# A nanobody against a Replication protein A C-terminal domain-containing protein

Our target is a Replication protein A C-terminal domain-containing protein from Betaproteobacteria.

Target sequence: MATSDQLLNLLSRHIGKGNGIGVKQLAEQLGTPERHVRTLVSDLRDEGHAICGTPKHGYYIAATSEELTQTCEFLRNRAMLSLGLEAKLRRIPLPDLLGQLHLPT

Starting nanobody, numbered sequentially along the chain: QVQLVETGGGLVQTGGSLRLSCKASGRAFKLYNMGWFRQAPGKERDFVAKITGIGGTTTYADSVKGRFTISRDNASNMVYLLMNNLKPEDTAVYYCAAGPQLRALGNGPGSYDYWGQGTQVTVSS

Computed backbone of the complex, before any changes:
Amino acid sequence: MATSDQLLNLLSRHIGKGNGIGVKQLAEQLGTPERHVRTLVSDLRDEGHAICGTPKHGYYIAATSEELTQTCEFLRNRAMLSLGLEAKLRRIPLPDLLGQLHLPT
Amino acid sequence: QVQLVETGGGLVQTGGSLRLSCKASGRAFKLYNMGWFRQAPGKERDFVAKITGIGGTTTYADSVKGRFTISRDNASNMVYLLMNNLKPEDTAVYYCAAGPQLRALGNGPGSYDYWGQGTQVTVSS
């Protein structure tokens, strides 16, 4: 079964925005489903590895602070969209939901 | 996952030089930030030097600036600490440490996940 160490080894050849690799190609090289590749990426990010990812450029290791910032903005926006939907379903303003969770604003 | 083994410690006279080596296992070595720490008896582990994986940026403790040089060789999975003009206060067990890219924002040992067993450096008067 593919491991996060195996994924990290593959990604070590893909440093910088112009050198990304798509999830489909990663899945083929690892012999694992694309869903599992995404799980391994999440695991590596939790461990502190600077894996950048956009639909246009695929997955790559950050070469610059700007590339890392762009990836964090994508992740933050996705999280805020989900929290925004929760706030709507609960019929409370998003700032109130964030306060109940003690999240920094 | 990274395993680290330090070598090159020993006894040296004040003013002498020594080069420590750290061999890292693991296939993604170049992605890890590497550091050297030292610990004298009864003291906490103190930061000595670090070198980032991406960019190769070095940072040194004030007490060793100008005397110590950290370097790495990604082809051989090696990290080095060249120690010049050694002083008795440099006597300690020296540890190699490895951490992922995003955890090395500070110089403390908490930024590092993997540690070697240490090598003794003793600087005599």
């Amino acid at each position: 079964m593919a491991t996060s160490d195996q994924l990290l080894n593959l990604l070590s050849r893909h440093i910088g925005k112009g050198n990304g690799i798509g999830v489909k190609q990663l899945a083929e090289q690892l012999g694992t489903p694309e869903r599992h590749v995404r799980t391994l990426v999440s695991d590596l990010r939790d461990e502190g590895h600077a894996i950048c990812g956009t639909p246009k450029h695929g997955y790559y290791i950050a070469a610059t602070s700007e590339e890392l910032t762009q990836t964090c903005e994508f992740l933050r926006n996705r999280a805020m969209l989900s929290l925004g939907l929760e706030a709507k379903l609960r019929r409370i303003p998003l700032p109130d939901l964030l306060g109940q969770l003690h999240l920094p604003t | 996952q990274v395993q680290l083994v330090e070598t090159g410690g020993g006894l040296v006279q004040t003013g002498g030089s020594l080069r420590l080596s750290c061999k890292a296992s693991g296939r993604a070595f170049k992605l890890y930030n590497m550091g050297w720490f030292r610990q004298a008896p009864g003291k906490e582990r103190d930061f000595v030097a670090k070198i980032t994986g991406i960019g190769g940026t070095t940072t040194y403790a004030d007490s060793v600036k100008g005397r110590f040089t950290i370097s790495r060789d990604n082809a051989s999975n090696m990290v080095y600490l060249l120690m010049n003009n050694l002083k008795p206060e440099d006597t300690a067990v020296y540890y190699c440490a490895a951490g992922p890219q995003l955890r090395a924002l500070g110089n403390g040992p908490g930024s590092y996940d993997y540690w070697g067993q240490g090598t003794q450096v003793t600087v005599s008067s």

All structures and binding outcomes here are predictions from modeled interfaces, not measurements.

## Candidate 1

Provided R27->V + Y32->L + P100->L are present, the binder's predicted hold on the target loosens sharply. In the parent sequence, our best design so far, CDR1 rests R27 against target N9 and Y32 against target L8 and H49. P100, in CDR3, lies along target E47, G48 and H49. The variant cannot be placed reliably, so we have no new contacts to inspect, and we keep the parent.

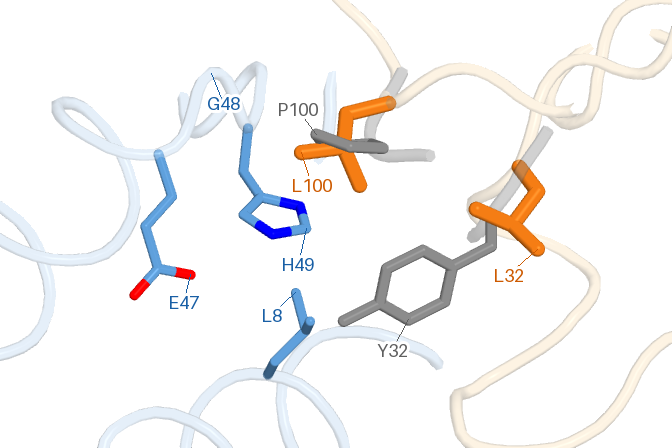
P100->L and Y32->L near target L8, E47, G48 and H49, with old side chains gray, new ones orange and target residues blue. Here and below, any dashes link polar atoms that lie close in one sampled model; a bond that most other predictions lack is treated as absent in the text.

## Candidate 2

According to the prediction, the L31->A + Q101->H + L102->F variant binds far worse than the parent sequence. In CDR1, L31 meets target L8, S12 and I61. In CDR3, Q101 hydrogen-bonds to the target's A62 backbone, while L102 nestles against target G48, H49, A50 and L68. No dependable arrangement emerges; alanine may be too small, or the rings too bulky.

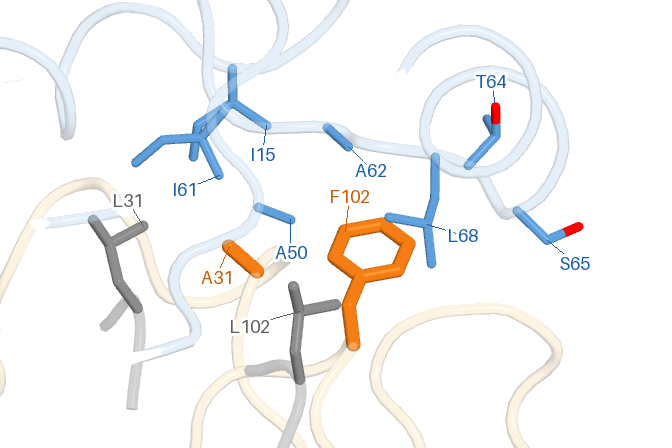
L102->F and L31->A beside target I15, A50, I61 and L68.

## Candidate 3

Y32->F + P100->G + L102->Y, when placed in the parent sequence, shift predicted binding very unfavorably. The binder's L102 makes a backbone-to-backbone hydrogen bond with target G48, and the rigid proline nearby may help position it. Glycine would relax that restraint, although the variant's placement is too uncertain to check.

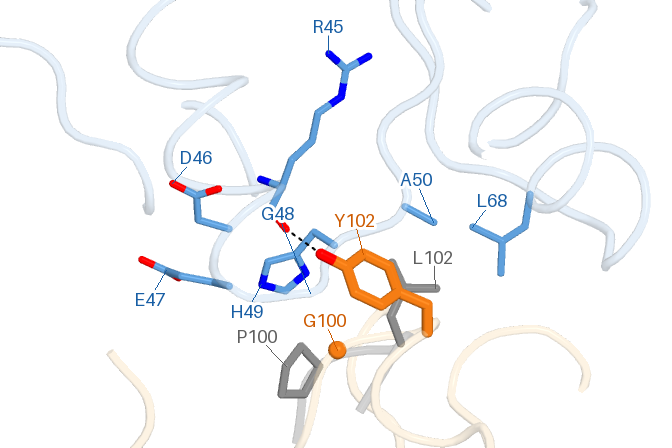
L102->Y and P100->G beside target E47, G48, H49 and L68.

## Candidate 4

Predicted affinity following P100->I + L102->Q + R103->M turns out much lower. The binder's R103 only grazes target E47 and G48, so I would suspect the other swaps first. Glutamine brings a polar amide where leucine met the greasy A50 and L68 of the target. The modeled complex is unreliable, so that remains a guess.

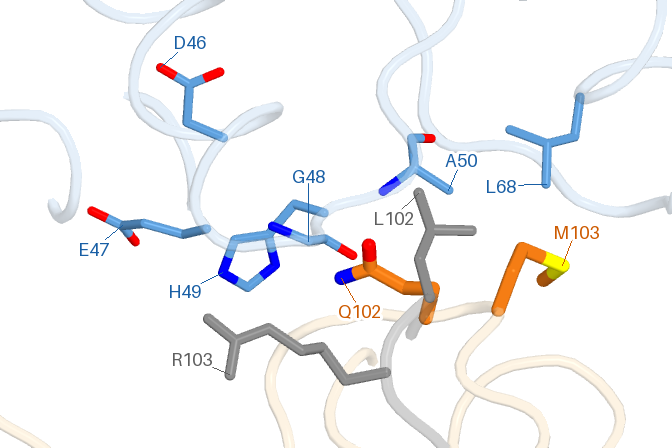
L102->Q and R103->M, overlaid on the parent's pose, near target E47, G48, A50 and L68.

## Candidate 5

For K30->S + Q101->I + L102->E, the computed effect on binding is strongly unfavorable. K30, in CDR1, hydrogen-bonds to the target's S12 backbone and touches target I15. We get no trustworthy structure, but isoleucine cannot supply Q101's side-chain hydrogen bond, and glutamate at binder position 102 could put a charge in nonpolar surroundings.

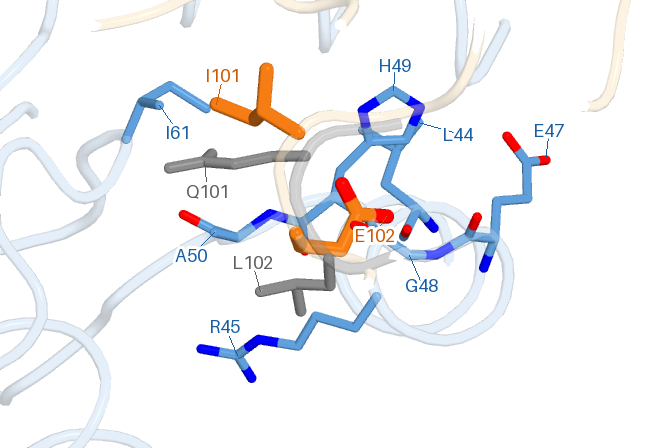
L102->E and Q101->I, overlaid on the parent's pose, near target G48, H49, A50 and I61.

## Candidate 6

With A28->V + K30->I + P100->R present, the binder's grip is expected to weaken greatly. Little A28, in CDR1, sits against L8 on a target helix. You might hope arginine at binder position 100 would pair with target E47, but no credible complex appears. Perhaps the proline's shape matters more than charge.

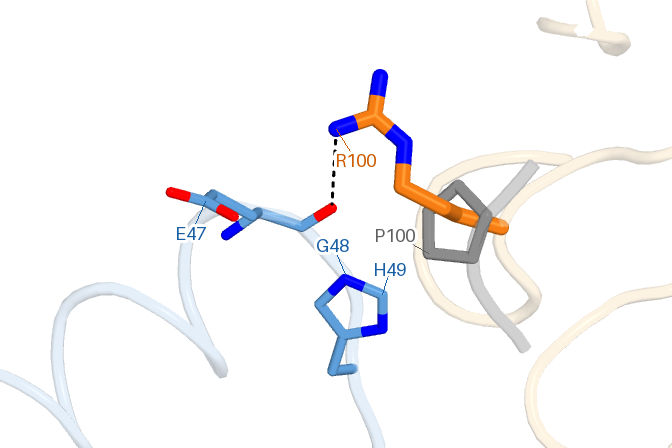
P100->R beside target E47, G48 and H49.

## Candidate 7

The A28->Q + K30->Q + P100->R variant is predicted to bind far worse than the parent sequence. Polar side chains now face target L8 and S12, and again the binder finds no settled position. P100->R is shared with the previous candidate, which makes it a suspect without isolating it.

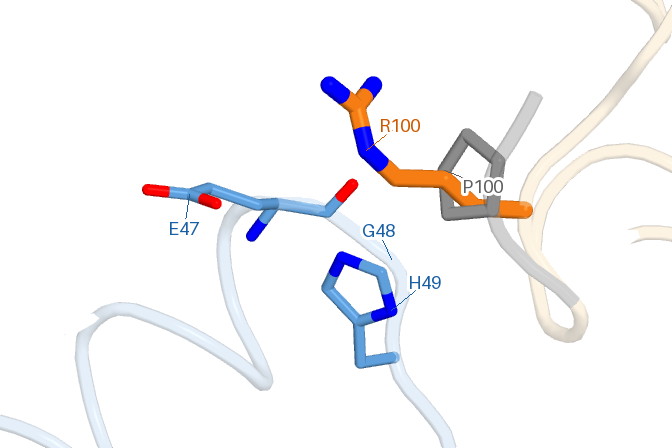
P100->R with target E47, G48 and H49.

## Candidate 8

Putting A28->D + Y32->M + R103->F into the parent sequence moves predicted binding a long way down. The binder's A28 and Y32 both touch target L8. Aspartate would bring a charge to that leucine, near the target's acidic D5, and methionine gives up a flat ring. Either could hurt, but the geometry is unresolved.

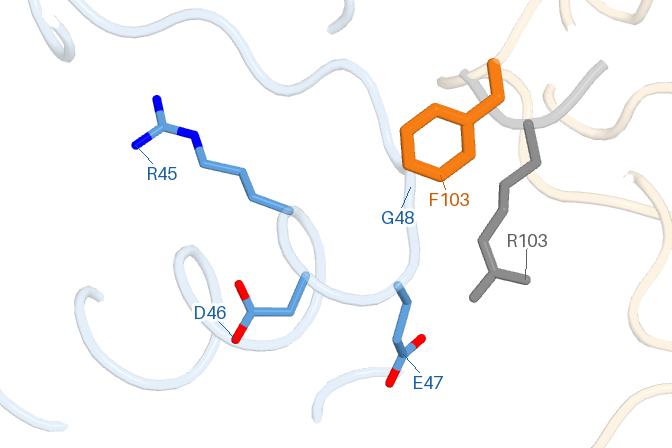
R103->F, overlaid on the parent's pose, near target D46, E47 and G48.

## Candidate 9

After K30->I + P100->K + Q101->A, modeled affinity comes out far lower. Binder position 100 again trades its ring for a long, positive chain, and alanine removes the amide that reaches the target's A62 backbone. Without a believable complex, we cannot apportion the loss.

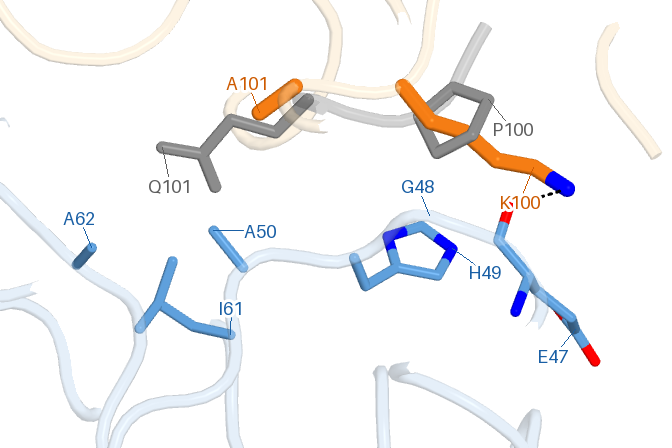
P100->K and Q101->A near target E47, H49, A50 and A62.

## Candidate 10

The predicted effect of L31->I + I54->T + L102->I is heavily unfavorable. I54, in CDR2, leans on target I15 and A63, and threonine makes that contact more polar. The other swaps merely move a branch closer to the backbone. The variant has no reliable placement, and the parent's contacts don't explain so large a drop.

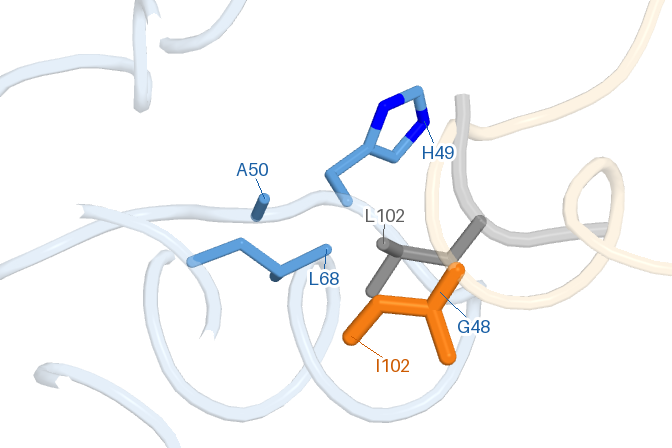
L102->I beside target G48, H49, A50 and L68.

## Candidate 11

Provided P100->I + L102->R + R103->K are present, the predicted hold slackens drastically. Lysine preserves the charge at the binder's peripheral position 103. The likelier trouble is losing proline and pushing arginine toward target A50 and L68, though no convincing structure confirms it. We still carry the starting sequence.

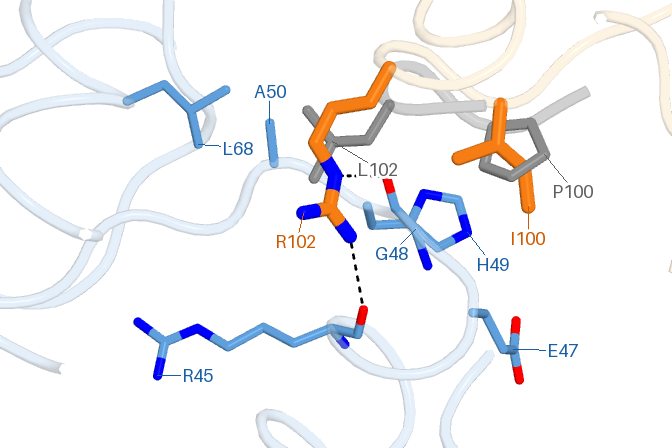
L102->R and P100->I near target E47, H49, A50 and L68.

## Candidate 12

According to the prediction, the A28->R + P100->A + D113->N variant binds worse than the parent sequence. This time we can read the contacts. The binder's R28 forms a salt bridge with target D5 and touches L8 and N9. A100 keeps target G48 and H49 but loses E47, which CDR3's N113 only brushes, as the aspartate did.

Meanwhile, binder R27, K30 and Y32 lose their packing against target N9, S12 and L8, respectively. The salt bridge apparently does not repay those losses, so the parent stays.

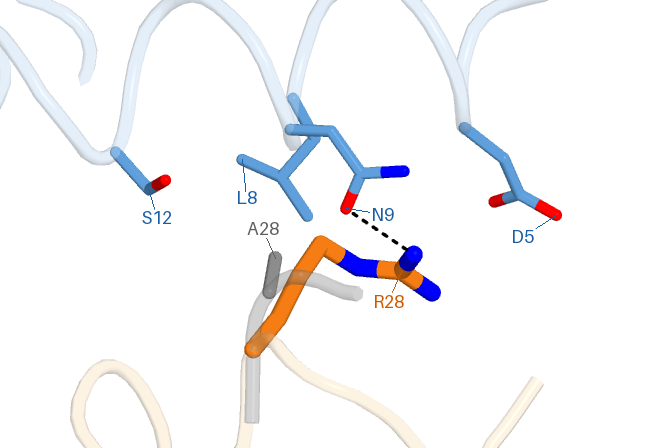
A28->R beside target D5, L8, N9 and S12.

## Candidate 13

K30->I + L31->V + I54->P, when placed in the parent sequence, shift predicted binding favorably. The binder's I30 keeps target I15 but gives up S12, hydrogen bond included. V31 still meets target L8, S12 and I61, and P54 still meets target I15 and A63. Binder Y32 slips off target L8.

The contacts alone don't explain the gain. Compact nonpolar side chains may suit this patch, and proline may stiffen CDR2. K30->I also appeared in candidates 6 and 9, with different partners, so the credit belongs to the combination. This becomes our parent sequence.

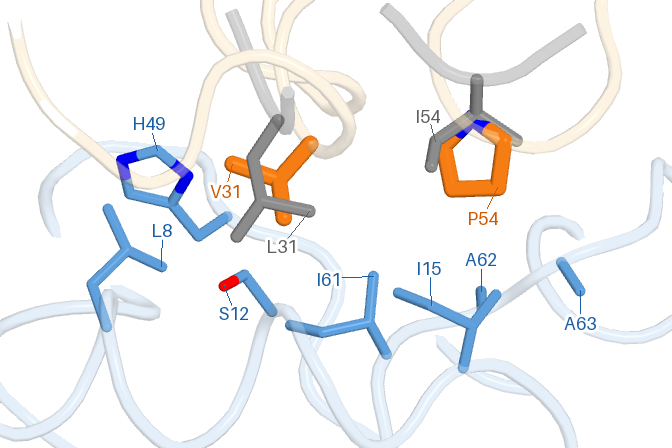
L31->V and I54->P among target L8, S12, I15, I61 and A63.

## Candidate 14

Predicted affinity following G55->E + R103->K + D113->N turns out higher. In CDR2, G55 made a backbone-to-backbone hydrogen bond with target A63. E55 instead lies against target T64 and hydrogen-bonds to the S65 backbone, a natural role for a carboxylate near the start of a helix.

The binder's K103 skims target E47 and G48 as arginine did, N113 now brushes E47, and Y32 regains target L8. Glutamate offers the most visible explanation, but it is not tested alone. We carry all three swaps forward.

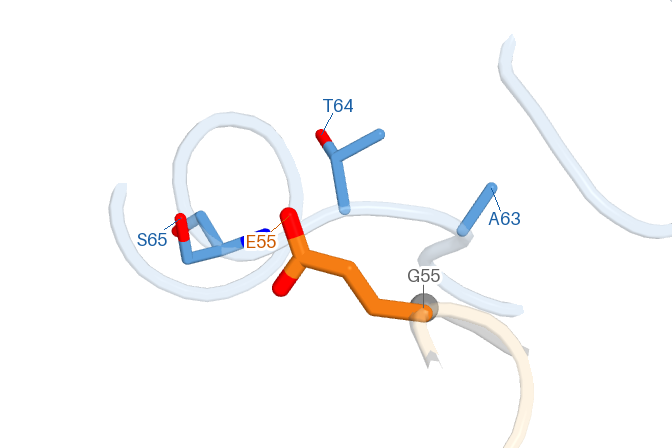
G55->E beside target A63, T64 and S65.

## Candidate 15

For A28->N + E55->K + P100->H, the computed effect is strongly unfavorable against this new parent sequence. Lysine cannot accept the hydrogen bond that binder E55 takes from target S65, and the compact residues facing target L8 and H49 both turn larger and polar. Any of these could contribute; the binder's position is left undetermined.

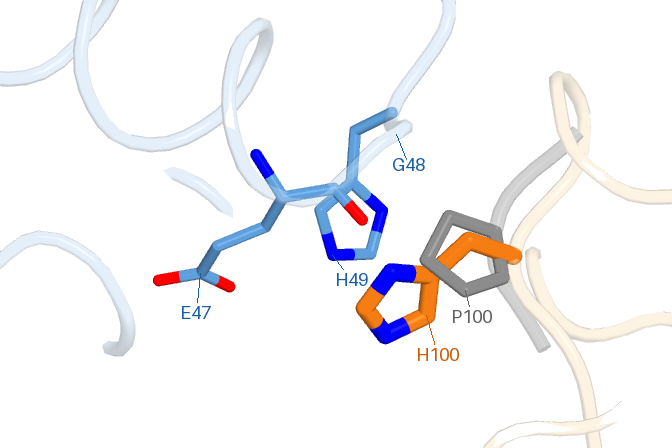
P100->H beside target E47, G48 and H49.

## Candidate 16

With Y32->I + P100->D + Q101->L present, the binder's hold is expected to loosen greatly. In this parent, Q101 touches target A50 and L68 while bonding to the A62 backbone. Leucine could offer the packing but not the bond, and aspartate may be repelled by target E47. No dependable model tests either idea.

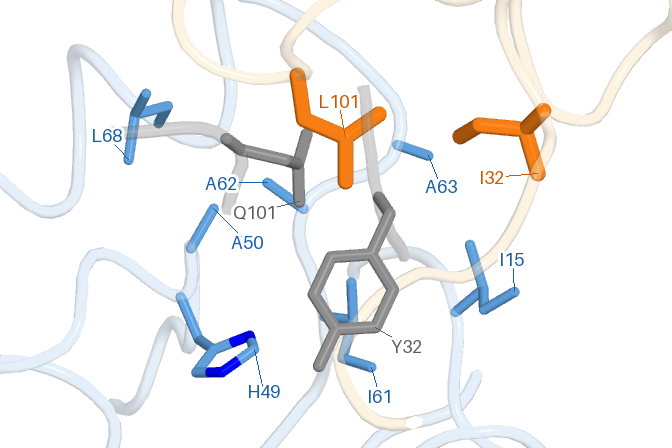
Q101->L and Y32->I near target H49, A50, A62 and L68.

## Candidate 17

The R27->V + Y32->G + P100->G variant is predicted to bind far worse than the parent sequence. Binder R27 now lies against target N9, bonds through its backbone to S12, and sits near the like-charged R13. Valine would remove that repulsion, but the glycines strip away both rings touching target H49, plausibly why no clear arrangement survives.

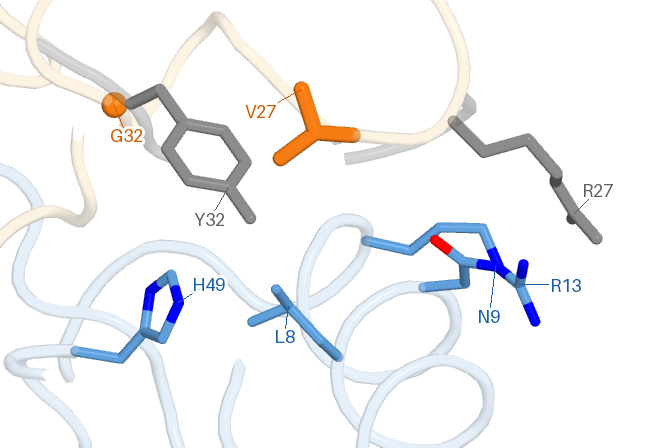
R27->V and Y32->G, overlaid on the parent's pose, near target L8, N9, R13 and H49.

## Candidate 18

Introducing Y32->T + K103->T + N113->F into the parent sequence lowers predicted binding steeply. Binder positions 103 and 113 have only glancing contacts around target E47, whereas Y32 spans target L8 and H49. Threonine is probably too short for that job, although the complex is too uncertain to say.

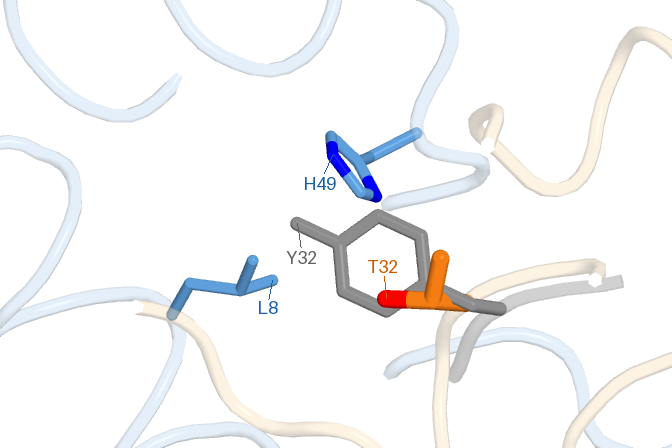
Y32->T beside target L8 and H49.

## Candidate 19

After R27->W + Y32->F + P100->E, modeled affinity ends up much lower. Tryptophan brings bulk toward target N9, phenylalanine drops tyrosine's hydroxyl, and glutamate puts another acid near target E47. With no reliable placement, we cannot separate these effects, and we keep the parent.

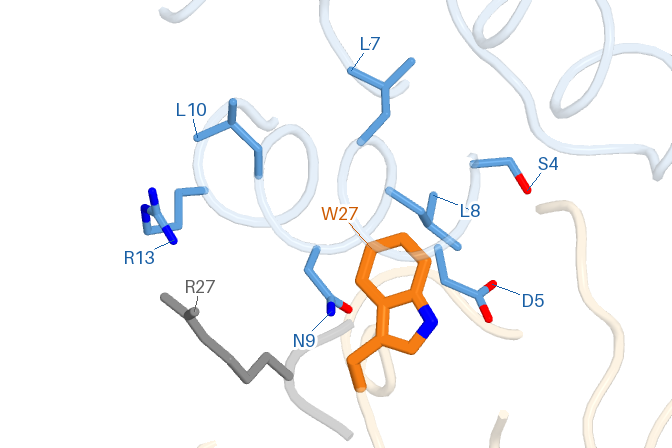
R27->W, overlaid on the parent's pose, near target D5, L8, N9 and R13.

## What the target wants

Our best design is candidate 14, carrying K30->I + L31->V + I54->P + G55->E + R103->K + D113->N. It is predicted to bind far better than the starting nanobody, with moderate confidence in the modeled interface.

Final sequence: QVQLVETGGGLVQTGGSLRLSCKASGRAFIVYNMGWFRQAPGKERDFVAKITGPEGTTTYADSVKGRFTISRDNASNMVYLLMNNLKPEDTAVYYCAAGPQLKALGNGPGSYNYWGQGTQVTVSS

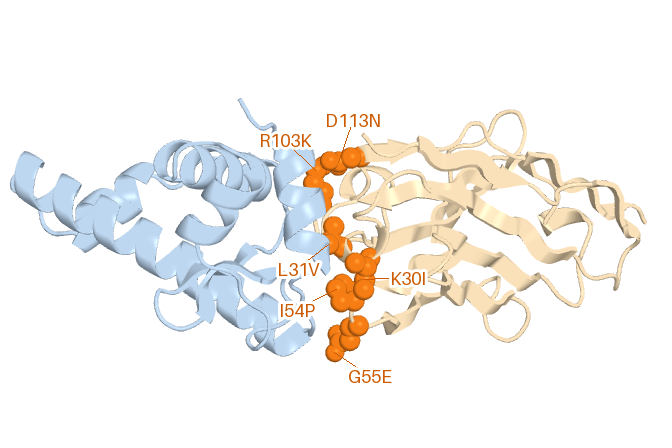
The final complex, with the target pale blue, the binder pale orange and side chains that differ from the start as orange spheres.

The predictions favor keeping the binder's CDR3 core: rigid P100 against target E47 to H49, Q101's amide bonding to target A62, and nonpolar L102 against target A50 and L68. In CDR1, they favor R27 by target N9, small A28 and compact V31 against target L8, and aromatic Y32 spanning target L8 and H49. In CDR2, they favor nonpolar P54 against target I15 and A63, with a hydrogen-bond acceptor, E55, reaching target S65.

They argue against replacing binder Y32, P100, Q101 or L102, or enlarging A28, since every candidate that does so fares worse. Those swaps always come in groups, so the evidence against any single one is indirect. The predicted gains come from leaving that core intact and adjusting the side chains around it.